# Shaping a minibinder for a DUF2634 domain-containing protein

A tryptophan stands at the edge of this binding site, beside a sheet of aromatic and aliphatic side chains bordered by acidic loops. The target is a DUF2634 domain-containing protein from the Bacteroidota/Chlorobiota group, and the binder is a helical miniprotein of 92 residues.

Target sequence: MLTTYEIKPDIGLGEIKFGTKMKDFMAGFGKPDEVDEIDEIDDIDEDGEMHTTLLHYWDKGFSVFFVGLSAQILAGIETDHPETNLFGKKIMGMQRNDLEKLMKSKGYSYYETEHDNNDVRLSYDVSMMDFFFRDDKLVYMNFGVLVNDDGRIETV

Starting binder: FLPTREAYERQAEAIAEVARERGHPEKEARRALRRLRALYERLLERNAEGATPEQRRRRGRRLYFFAKMLRAELRAAPPGTTRAERRRRRRQ

Structure prediction before any mutation:
């Protein structure tokens, strides 16, 4: 169970760590509220079926993404929990300018933007961070790591 | 950000563009696009089963994150090789 919602880029969210196997994750965090599976059964490489599995913990304000052929490895995390913090700051509800200043203060200045009506997505390359704003307030973020063809986290 | 057909098509085009820019074999581009399509269709199915406005928004954001993950994978992979070839080479 999470006791903190601290984002550690390239590492995880609180007790959730990238690289965790799905079986171990479920043993520690219990049954998710919703599961989505995406099968790629026509992958011609023949090392097994490629799967992506999403576990949703709606009441706890997070979801996790697992990828891999035979072993499912935690590679992505999304959160909208009010206690989510990044670099020592609670980030949910921050205005875009304040989030940009926080990121810049840690050396992250490059991002892309996308607009959808009053919503904005800021997309940083570091730890694949995406920040979603509604009416100029942060409401959600996700981040992740790359998992290489051997099922190991790829450092960048 | 809702999981609209327009959003899906924009993300699919961005993936194809990265694959072309990196010089990936057409097979690798098609593999990435099949993964995006499978997620998109799953999100539509979930929304059709009954979804709150917040659930619909979360699912739309997942589409964008997954598309970003796929682009990052294509940018990191050596151009001109297949996934199977890279897996065989990385065994030690």

All structures and outcomes here come from model predictions, and none from experiment. Each variant changes the binder and is compared with the parent sequence, the best design up to that point.

## Variant 1: Lys27 to Arg

What happens when Lys27, in the binder's second helix, becomes Arg?

Result: The change is expected to hurt. Lys27 rests against the target's Ile44 and forms a salt bridge with its Asp45, whereas Arg27 finds no lasting partner. Keeping the positive charge does not preserve the pairing, and the parent sequence stays.

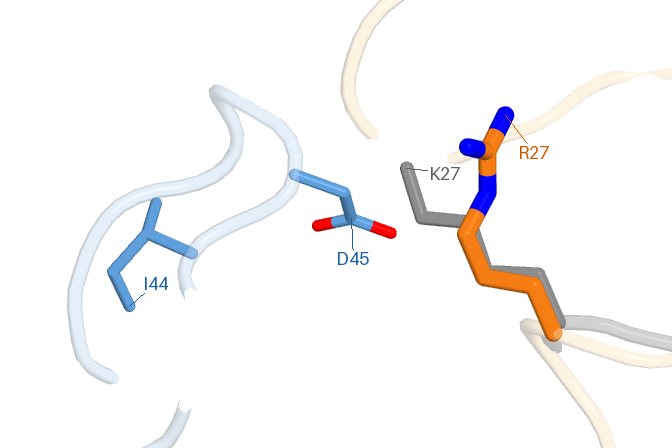
Lys27 to Arg near the target's Ile44 and Asp45, with the old side chain in gray, the new one in orange and target residues in blue. Dashes in these pictures mark polar contacts in a single prediction; some don't hold up in repeat predictions, and the text doesn't count them.

## Variant 2: Arg87 to Lys

How does the reverse exchange, Arg87 to Lys, fare in the fourth helix?

Result: This is predicted to hurt, so Arg87 remains. The arginine lies against the target's Asp47, Leu69 and Asp149, forming a salt bridge with Asp47 and a hydrogen bond to the Asp149 backbone. Lysine only touches Asp149, perhaps because its shorter side chain cannot span these loops.

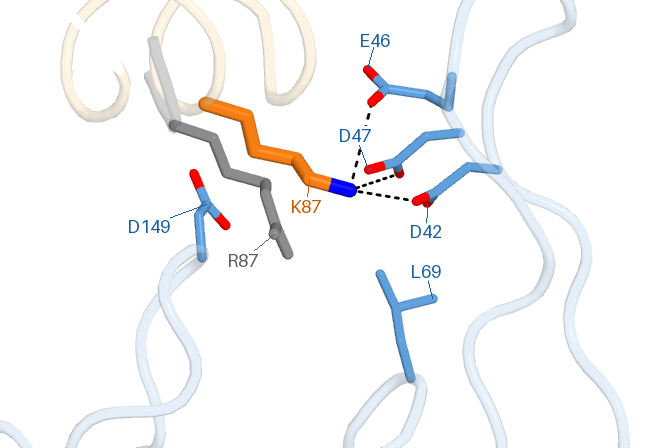
Arg87 to Lys, with the target's Asp47, Leu69 and Asp149.

## Variant 3: Lys27 to Arg and Gln55 to Arg

What if Lys27 to Arg is combined with Gln55 to Arg in the third helix?

Result: The pair is expected to help, and both changes enter the parent sequence. Arg27 again gives up the target's Ile44 and Asp45. Gln55 has no stable contact, but Arg55 lies against the target's Trp58, and an aromatic ring is a good partner for a flat, positive guanidinium group. Since Arg27 alone hurts, Arg55 is the likelier source of the gain, though it is never tested by itself.

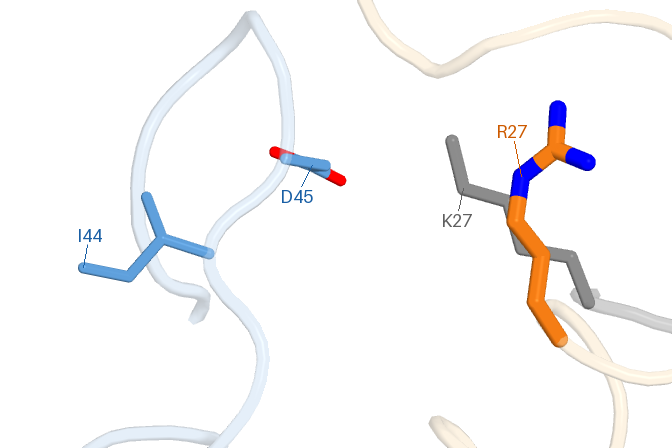
Lys27 to Arg, beside the target's Ile44 and Asp45.

## Variant 4: Arg58 to Gly and Phe65 to Ile

What follows from changing Arg58 to Gly and Phe65 to Ile, both in the third helix?

Result: The prediction is that this hurts greatly, and neither change is kept. Glycine loses the arginine's packing against the target's Trp58 and its salt bridge with Asp80, and may also loosen the helix. The binder's Phe65 covers the target's Phe65, Gly76, Asn142 and Phe143, while isoleucine reaches only Asn142. Either loss could be responsible.

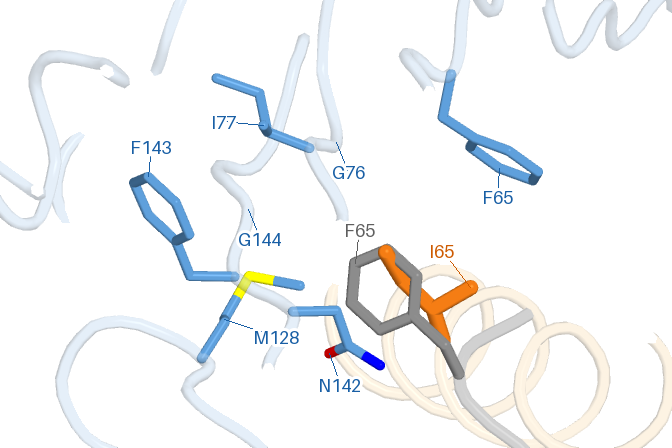
Phe65 to Ile over the target's Phe65, Gly76, Asn142 and Phe143.

## Variant 5: Ala72 to Val

How does Ala72 to Val play out farther along the third helix?

Result: Valine is expected to hurt, so alanine stays. Ala72 meets the target's Leu146, whereas Val72 meets its Met128, and the binder's Lys68 loses a hydrogen bond to the target's Met129 backbone. A branched side chain may crowd this spot, and valine is also less suited to a helix.

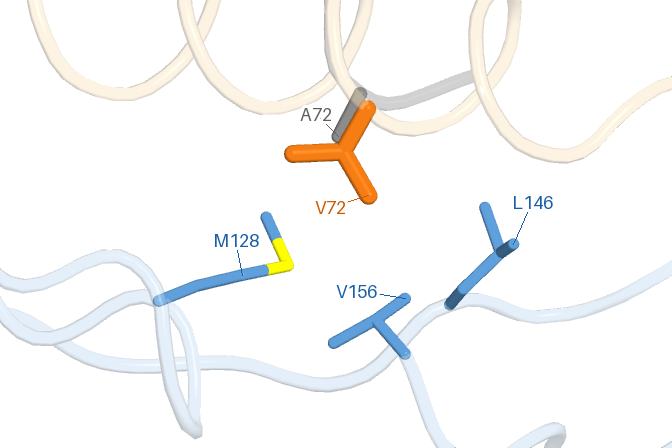
Ala72 to Val near the target's Met128 and Leu146.

## Variant 6: Arg61 to Tyr

What does Arg61 to Tyr do in the third helix, facing the target's sheet?

Result: This change is predicted to help and joins the parent sequence. Arg61 lies on the target's Phe132 and Tyr140 without forming a salt bridge. Tyr61 keeps both neighbours and also reaches the target's Val139. A broad ring plausibly covers this largely nonpolar patch better than a flexible, charged chain.

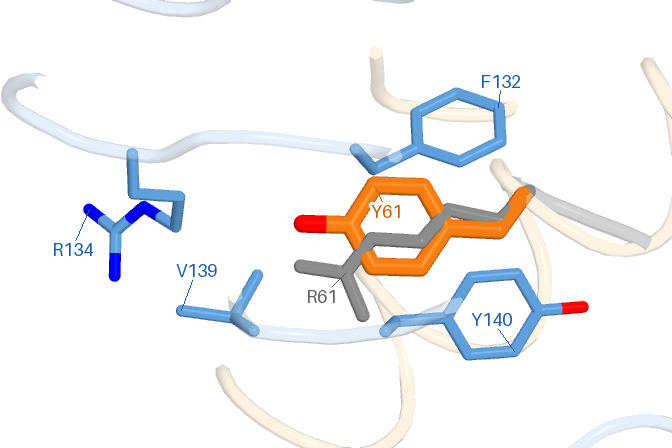
Arg61 to Tyr, with the target's Phe132, Val139 and Tyr140.

## Variant 7: Pro3 to Val and Ala38 to Arg

What comes of Pro3 to Val in the opening loop, together with Ala38 to Arg in the second helix?

Result: Little difference is expected, and the parent sequence is retained. Position 3 stays clear of the target. Ala38 only grazes the target's Ile38, while Arg38 contacts its Asp39 and Ile41 and hydrogen bonds to their backbones. Losses elsewhere, including the bond from the binder's Lys68 to the target's Met129, may offset this.

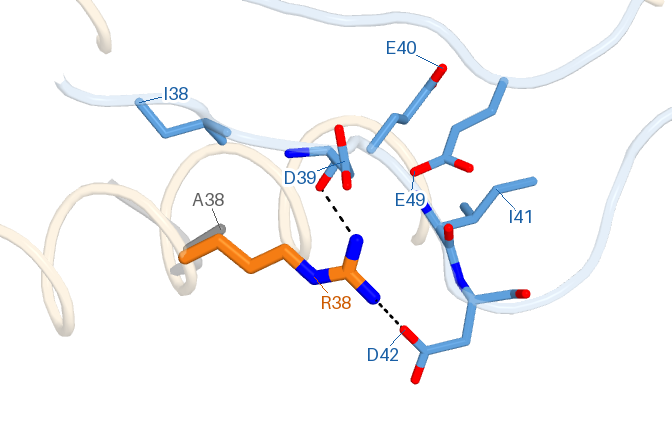
Ala38 to Arg beside the target's Ile38, Asp39 and Ile41.

## Variant 8: Arg34 to Glu and Arg58 to Phe

How does the binder respond when Arg34 becomes Glu and Arg58 becomes Phe?

Result: The pair is predicted to be about neutral and is not adopted. Arg34, in the second helix, skims the target's Ile41 and Asp43, while Glu34 sits near the like-charged Asp42. Phe58 gives up salt bridges with the target's Glu78 and Asp80 but still packs against Trp58, Asp80 and Tyr140. This suggests that packing can stand in for charge here.

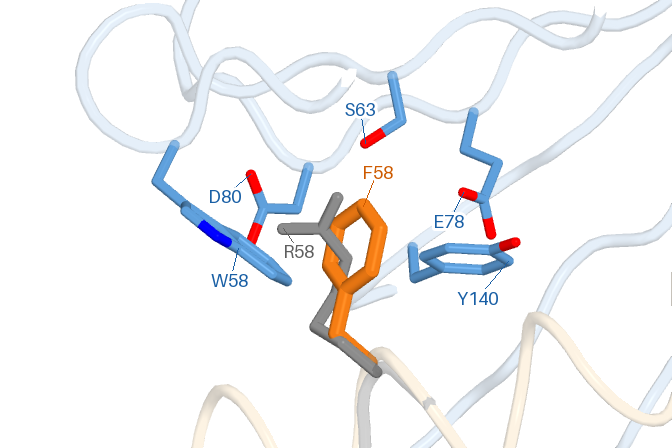
Arg58 to Phe among the target's Trp58, Glu78, Asp80 and Tyr140.

## Variant 9: Arg90 to Gln

What is the effect of Arg90 to Gln, near the end of the fourth helix?

Result: It is expected neither to help nor to hurt, so Arg90 stays. Glutamine still touches the target's Asp150 but cannot form the arginine's salt bridge. That ion pair is probably exposed to water and contributes little.

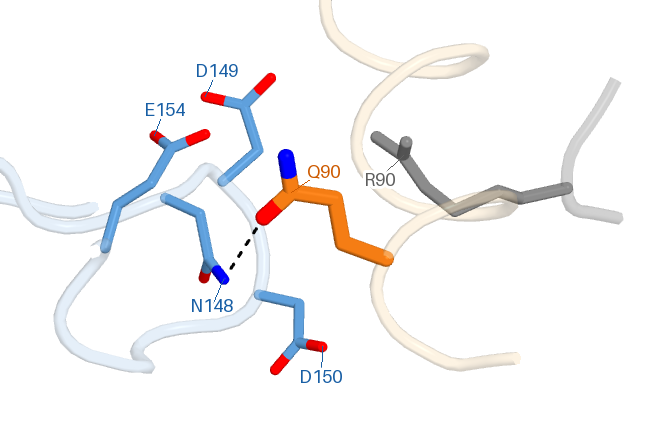
Arg90 to Gln near the target's Asp149 and Asp150, with the old binder laid onto the new pose.

## Variant 10: Arg42 to Trp and Arg58 to Trp

What happens when Arg42, in the second helix, and Arg58 both become Trp?

Result: Together they are expected to hurt badly, and both are dropped. The binder's Trp42 still touches the target's Asp36 and Ile38 but loses the salt bridge to Asp36. The binder's Trp58 extends to the target's Phe62 and Thr79 while losing the salt bridges to Glu78 and Asp80. Other second-helix contacts also slip away, so the bulky rings may disturb the fit, though neither can be blamed separately.

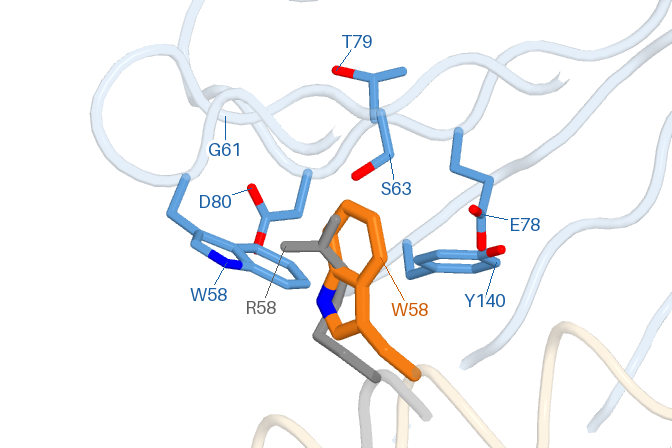
Arg58 to Trp, with the target's Trp58, Glu78, Thr79, Asp80 and Tyr140.

## Variant 11: Arg35 to Lys and Glu54 to Ile

How do Arg35 to Lys in the second helix and Glu54 to Ile in the third fare together?

Result: The predicted effect is negligible, leaving the parent sequence in place. Arg35 touches the target's Glu40 and Met50, whereas Lys35 leaves Met50 and forms a salt bridge with Glu40. Ile54 removes a negative charge near the target's Asp80 but makes no contact of its own. These seemingly favorable electrostatics bring no net gain.

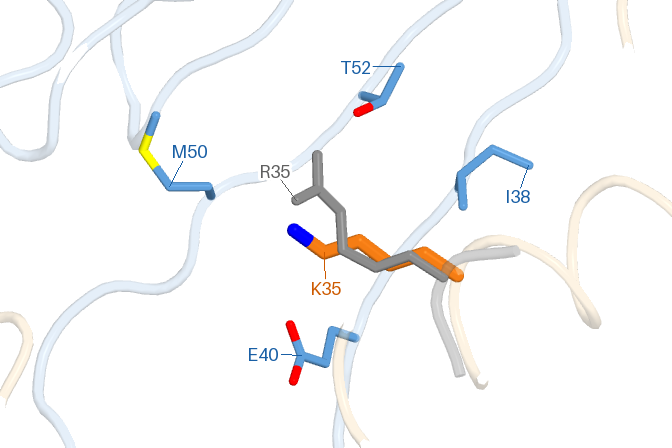
Arg35 to Lys near the target's Glu40 and Met50.

## Variant 12: Arg46 to Lys and Tyr61 to Val

What if Arg46, in the second helix, becomes Lys while Tyr61 becomes Val?

Result: This combination is expected to hurt severely and is set aside. Lys46 keeps the salt bridges with the target's Glu34 and Asp36 but loses a hydrogen bond to its Val35 backbone. Val61 touches the target's Phe132 and Tyr140 but falls short of Val139. The smaller side chain may leave the patch poorly covered, although either change could contribute.

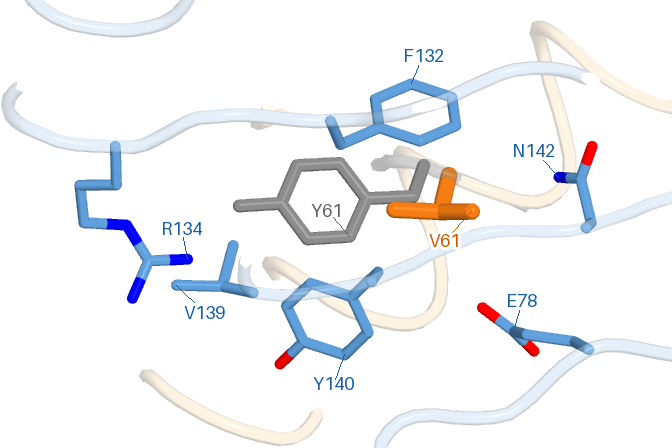
Tyr61 to Val over the target's Phe132, Val139 and Tyr140.

## Variant 13: Arg20 to Ala

What does Arg20 to Ala do in the first helix?

Result: No real change is predicted, and Arg20 is kept. Neither side chain holds a contact with the target, which fits a position outside the interface.

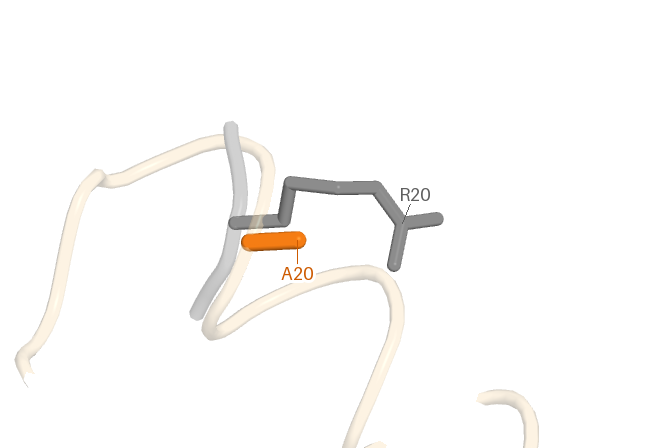
Arg20 to Ala, with no target residue close enough to be drawn.

## Variant 14: Tyr61 to Leu

How does Tyr61 to Leu fare as a single change?

Result: Leucine is expected to hurt a great deal, so tyrosine stays. Like arginine and valine at this position, it touches the target's Phe132 and Tyr140 but misses Val139. With nothing else changed, the inference is firmer: being hydrophobic is not enough, and the ring's reach and flat shape probably matter.

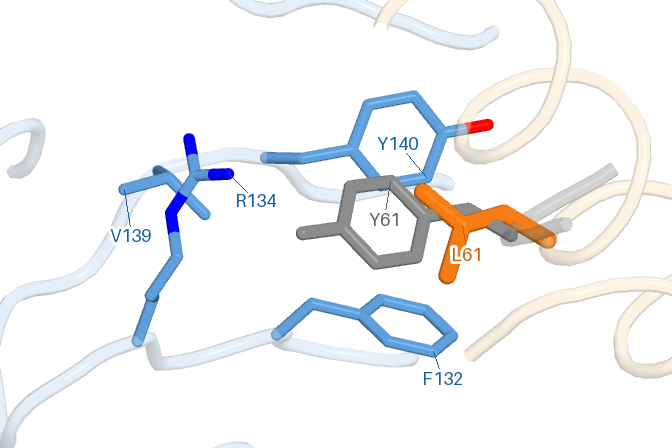
Tyr61 to Leu against the target's Phe132, Val139 and Tyr140.

## Variant 15: Arg42 to His and Arg86 to Lys

What results from Arg42 to His, along with Arg86 to Lys in the fourth helix?

Result: The variant is predicted to match the parent sequence and does not replace it. His42 still lies against the target's Asp36 and Ile38, with a hydrogen bond to Asp36 in place of the salt bridge. Lys86 only brushes the target's Asp149, with which Arg86 forms an ion pair. Neither salt bridge appears essential.

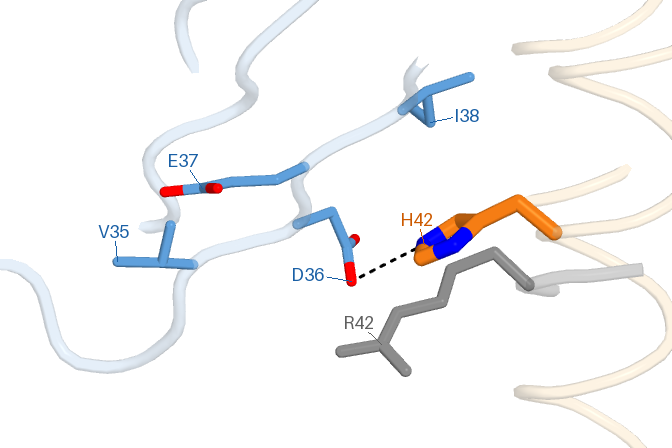
Arg42 to His beside the target's Asp36 and Ile38.

## Variant 16: Arg62 to Met and Arg86 to Lys

What if Arg86 to Lys is instead paired with Arg62 to Met in the third helix?

Result: The outcome is expected to be much the same, and neither change is kept. Met62 loses the arginine's contact with the target's Leu54, its hydrogen bond to His56 and its salt bridge with Glu78. It still packs against His56, Phe65 and Glu78 and adds the target's Trp58, so a long side chain may suffice without charge. Lys86 has no lasting contact.

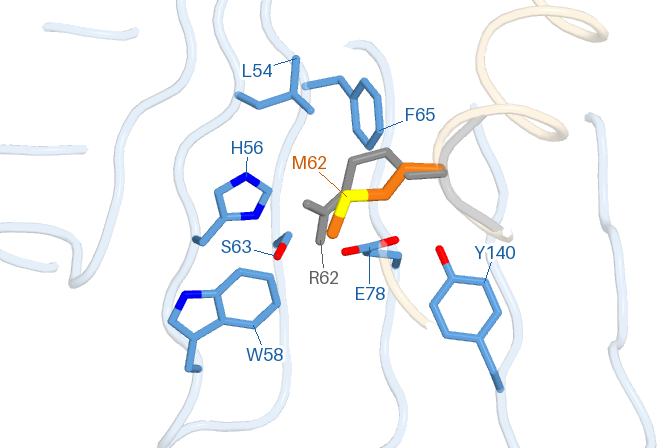
Arg62 to Met among the target's Leu54, His56, Trp58, Phe65 and Glu78.

## Variant 17: Arg88 to His

What is the effect of Arg88 to His in the fourth helix?

Result: The change is predicted to make little difference, so Arg88 remains. Neither residue engages the target consistently, leaving little to gain or lose.

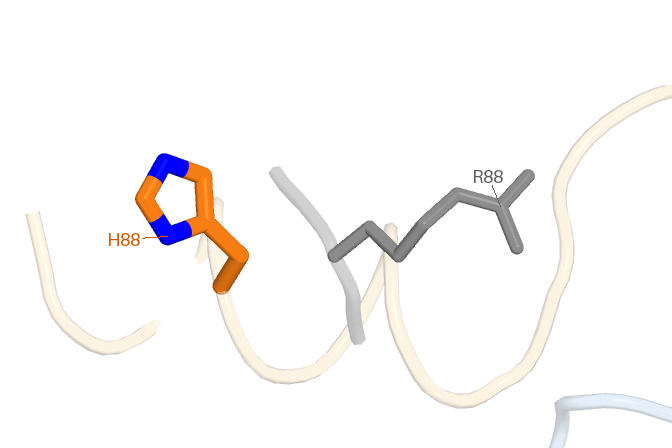
Arg88 to His, with the old binder laid onto the new pose and no target residue close enough to be drawn.

## Variant 18: Arg87 to Lys

How does Arg87 to Lys fare in the current parent sequence?

Result: This time it is expected to be roughly neutral, and it is not adopted. Arg87 now only rests against the target's Asp47 and Leu69, without the polar bonds it makes in the starting design. Lys87 grazes the target's Asp149 and Asp150. With less to lose, the same exchange plausibly costs less than in variant 2.

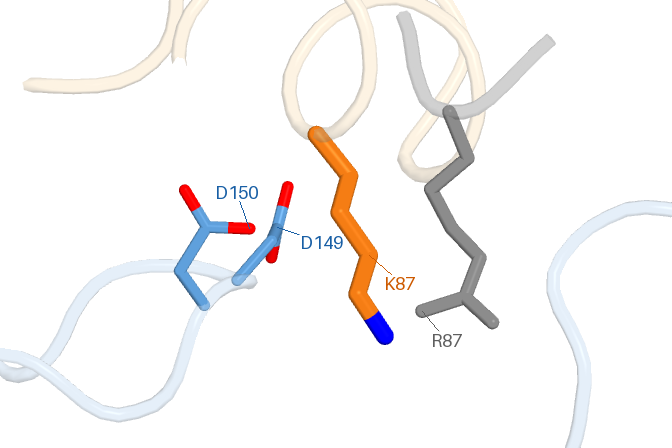
Arg87 to Lys near the target's Asp149 and Asp150, with the old binder laid onto the new pose.

## The resulting design

The best design overall is variant 6, which carries Lys27 to Arg, Gln55 to Arg and Arg61 to Tyr. It is predicted to be far better than the start, with a confidently modelled interface.

Final binder: FLPTREAYERQAEAIAEVARERGHPEREARRALRRLRALYERLLERNAEGATPERRRRRGYRLYFFAKMLRAELRAAPPGTTRAERRRRRRQ

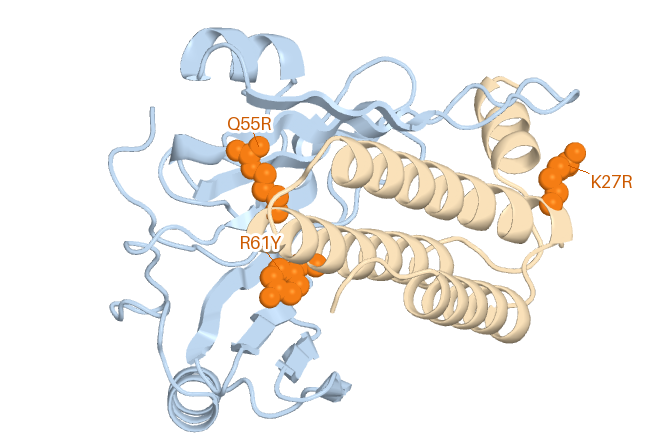
The whole final complex, with the target in pale blue, the binder in pale orange and the side chains that differ from the start as orange spheres.

## What this target wants from a binder

The predictions favor a third helix that covers the target's sheet with well-fitted side chains. The clearest preference is for tyrosine at binder position 61, across the target's Phe132, Val139 and Tyr140. They also favor keeping the binder's Phe65 over the target's Gly76 and Asn142, and Arg55 against its Trp58, though neither is tested alone. Binder positions 58 and 62 appear to need substantial side chains, with phenylalanine and methionine, respectively, tolerated in place of arginine. Position 72 does better with alanine than with valine.

Around this core, the modelled binder's Phe1 lies between the target's Arg121 and Phe132, and its Lys68 pairs with the target's Asp130, but neither is varied. Binder arginines such as Arg31, Arg42 and Arg46 complement the target's acidic edge, while the salt bridges from Arg86 and Arg90 seem dispensable.

The predictions argue against small or aliphatic residues at binder position 61, against shrinking positions 58 and 65 together, and against tryptophans at both 42 and 58. They also advise checking each exchange of arginine and lysine, since its effect can depend on the rest of the design.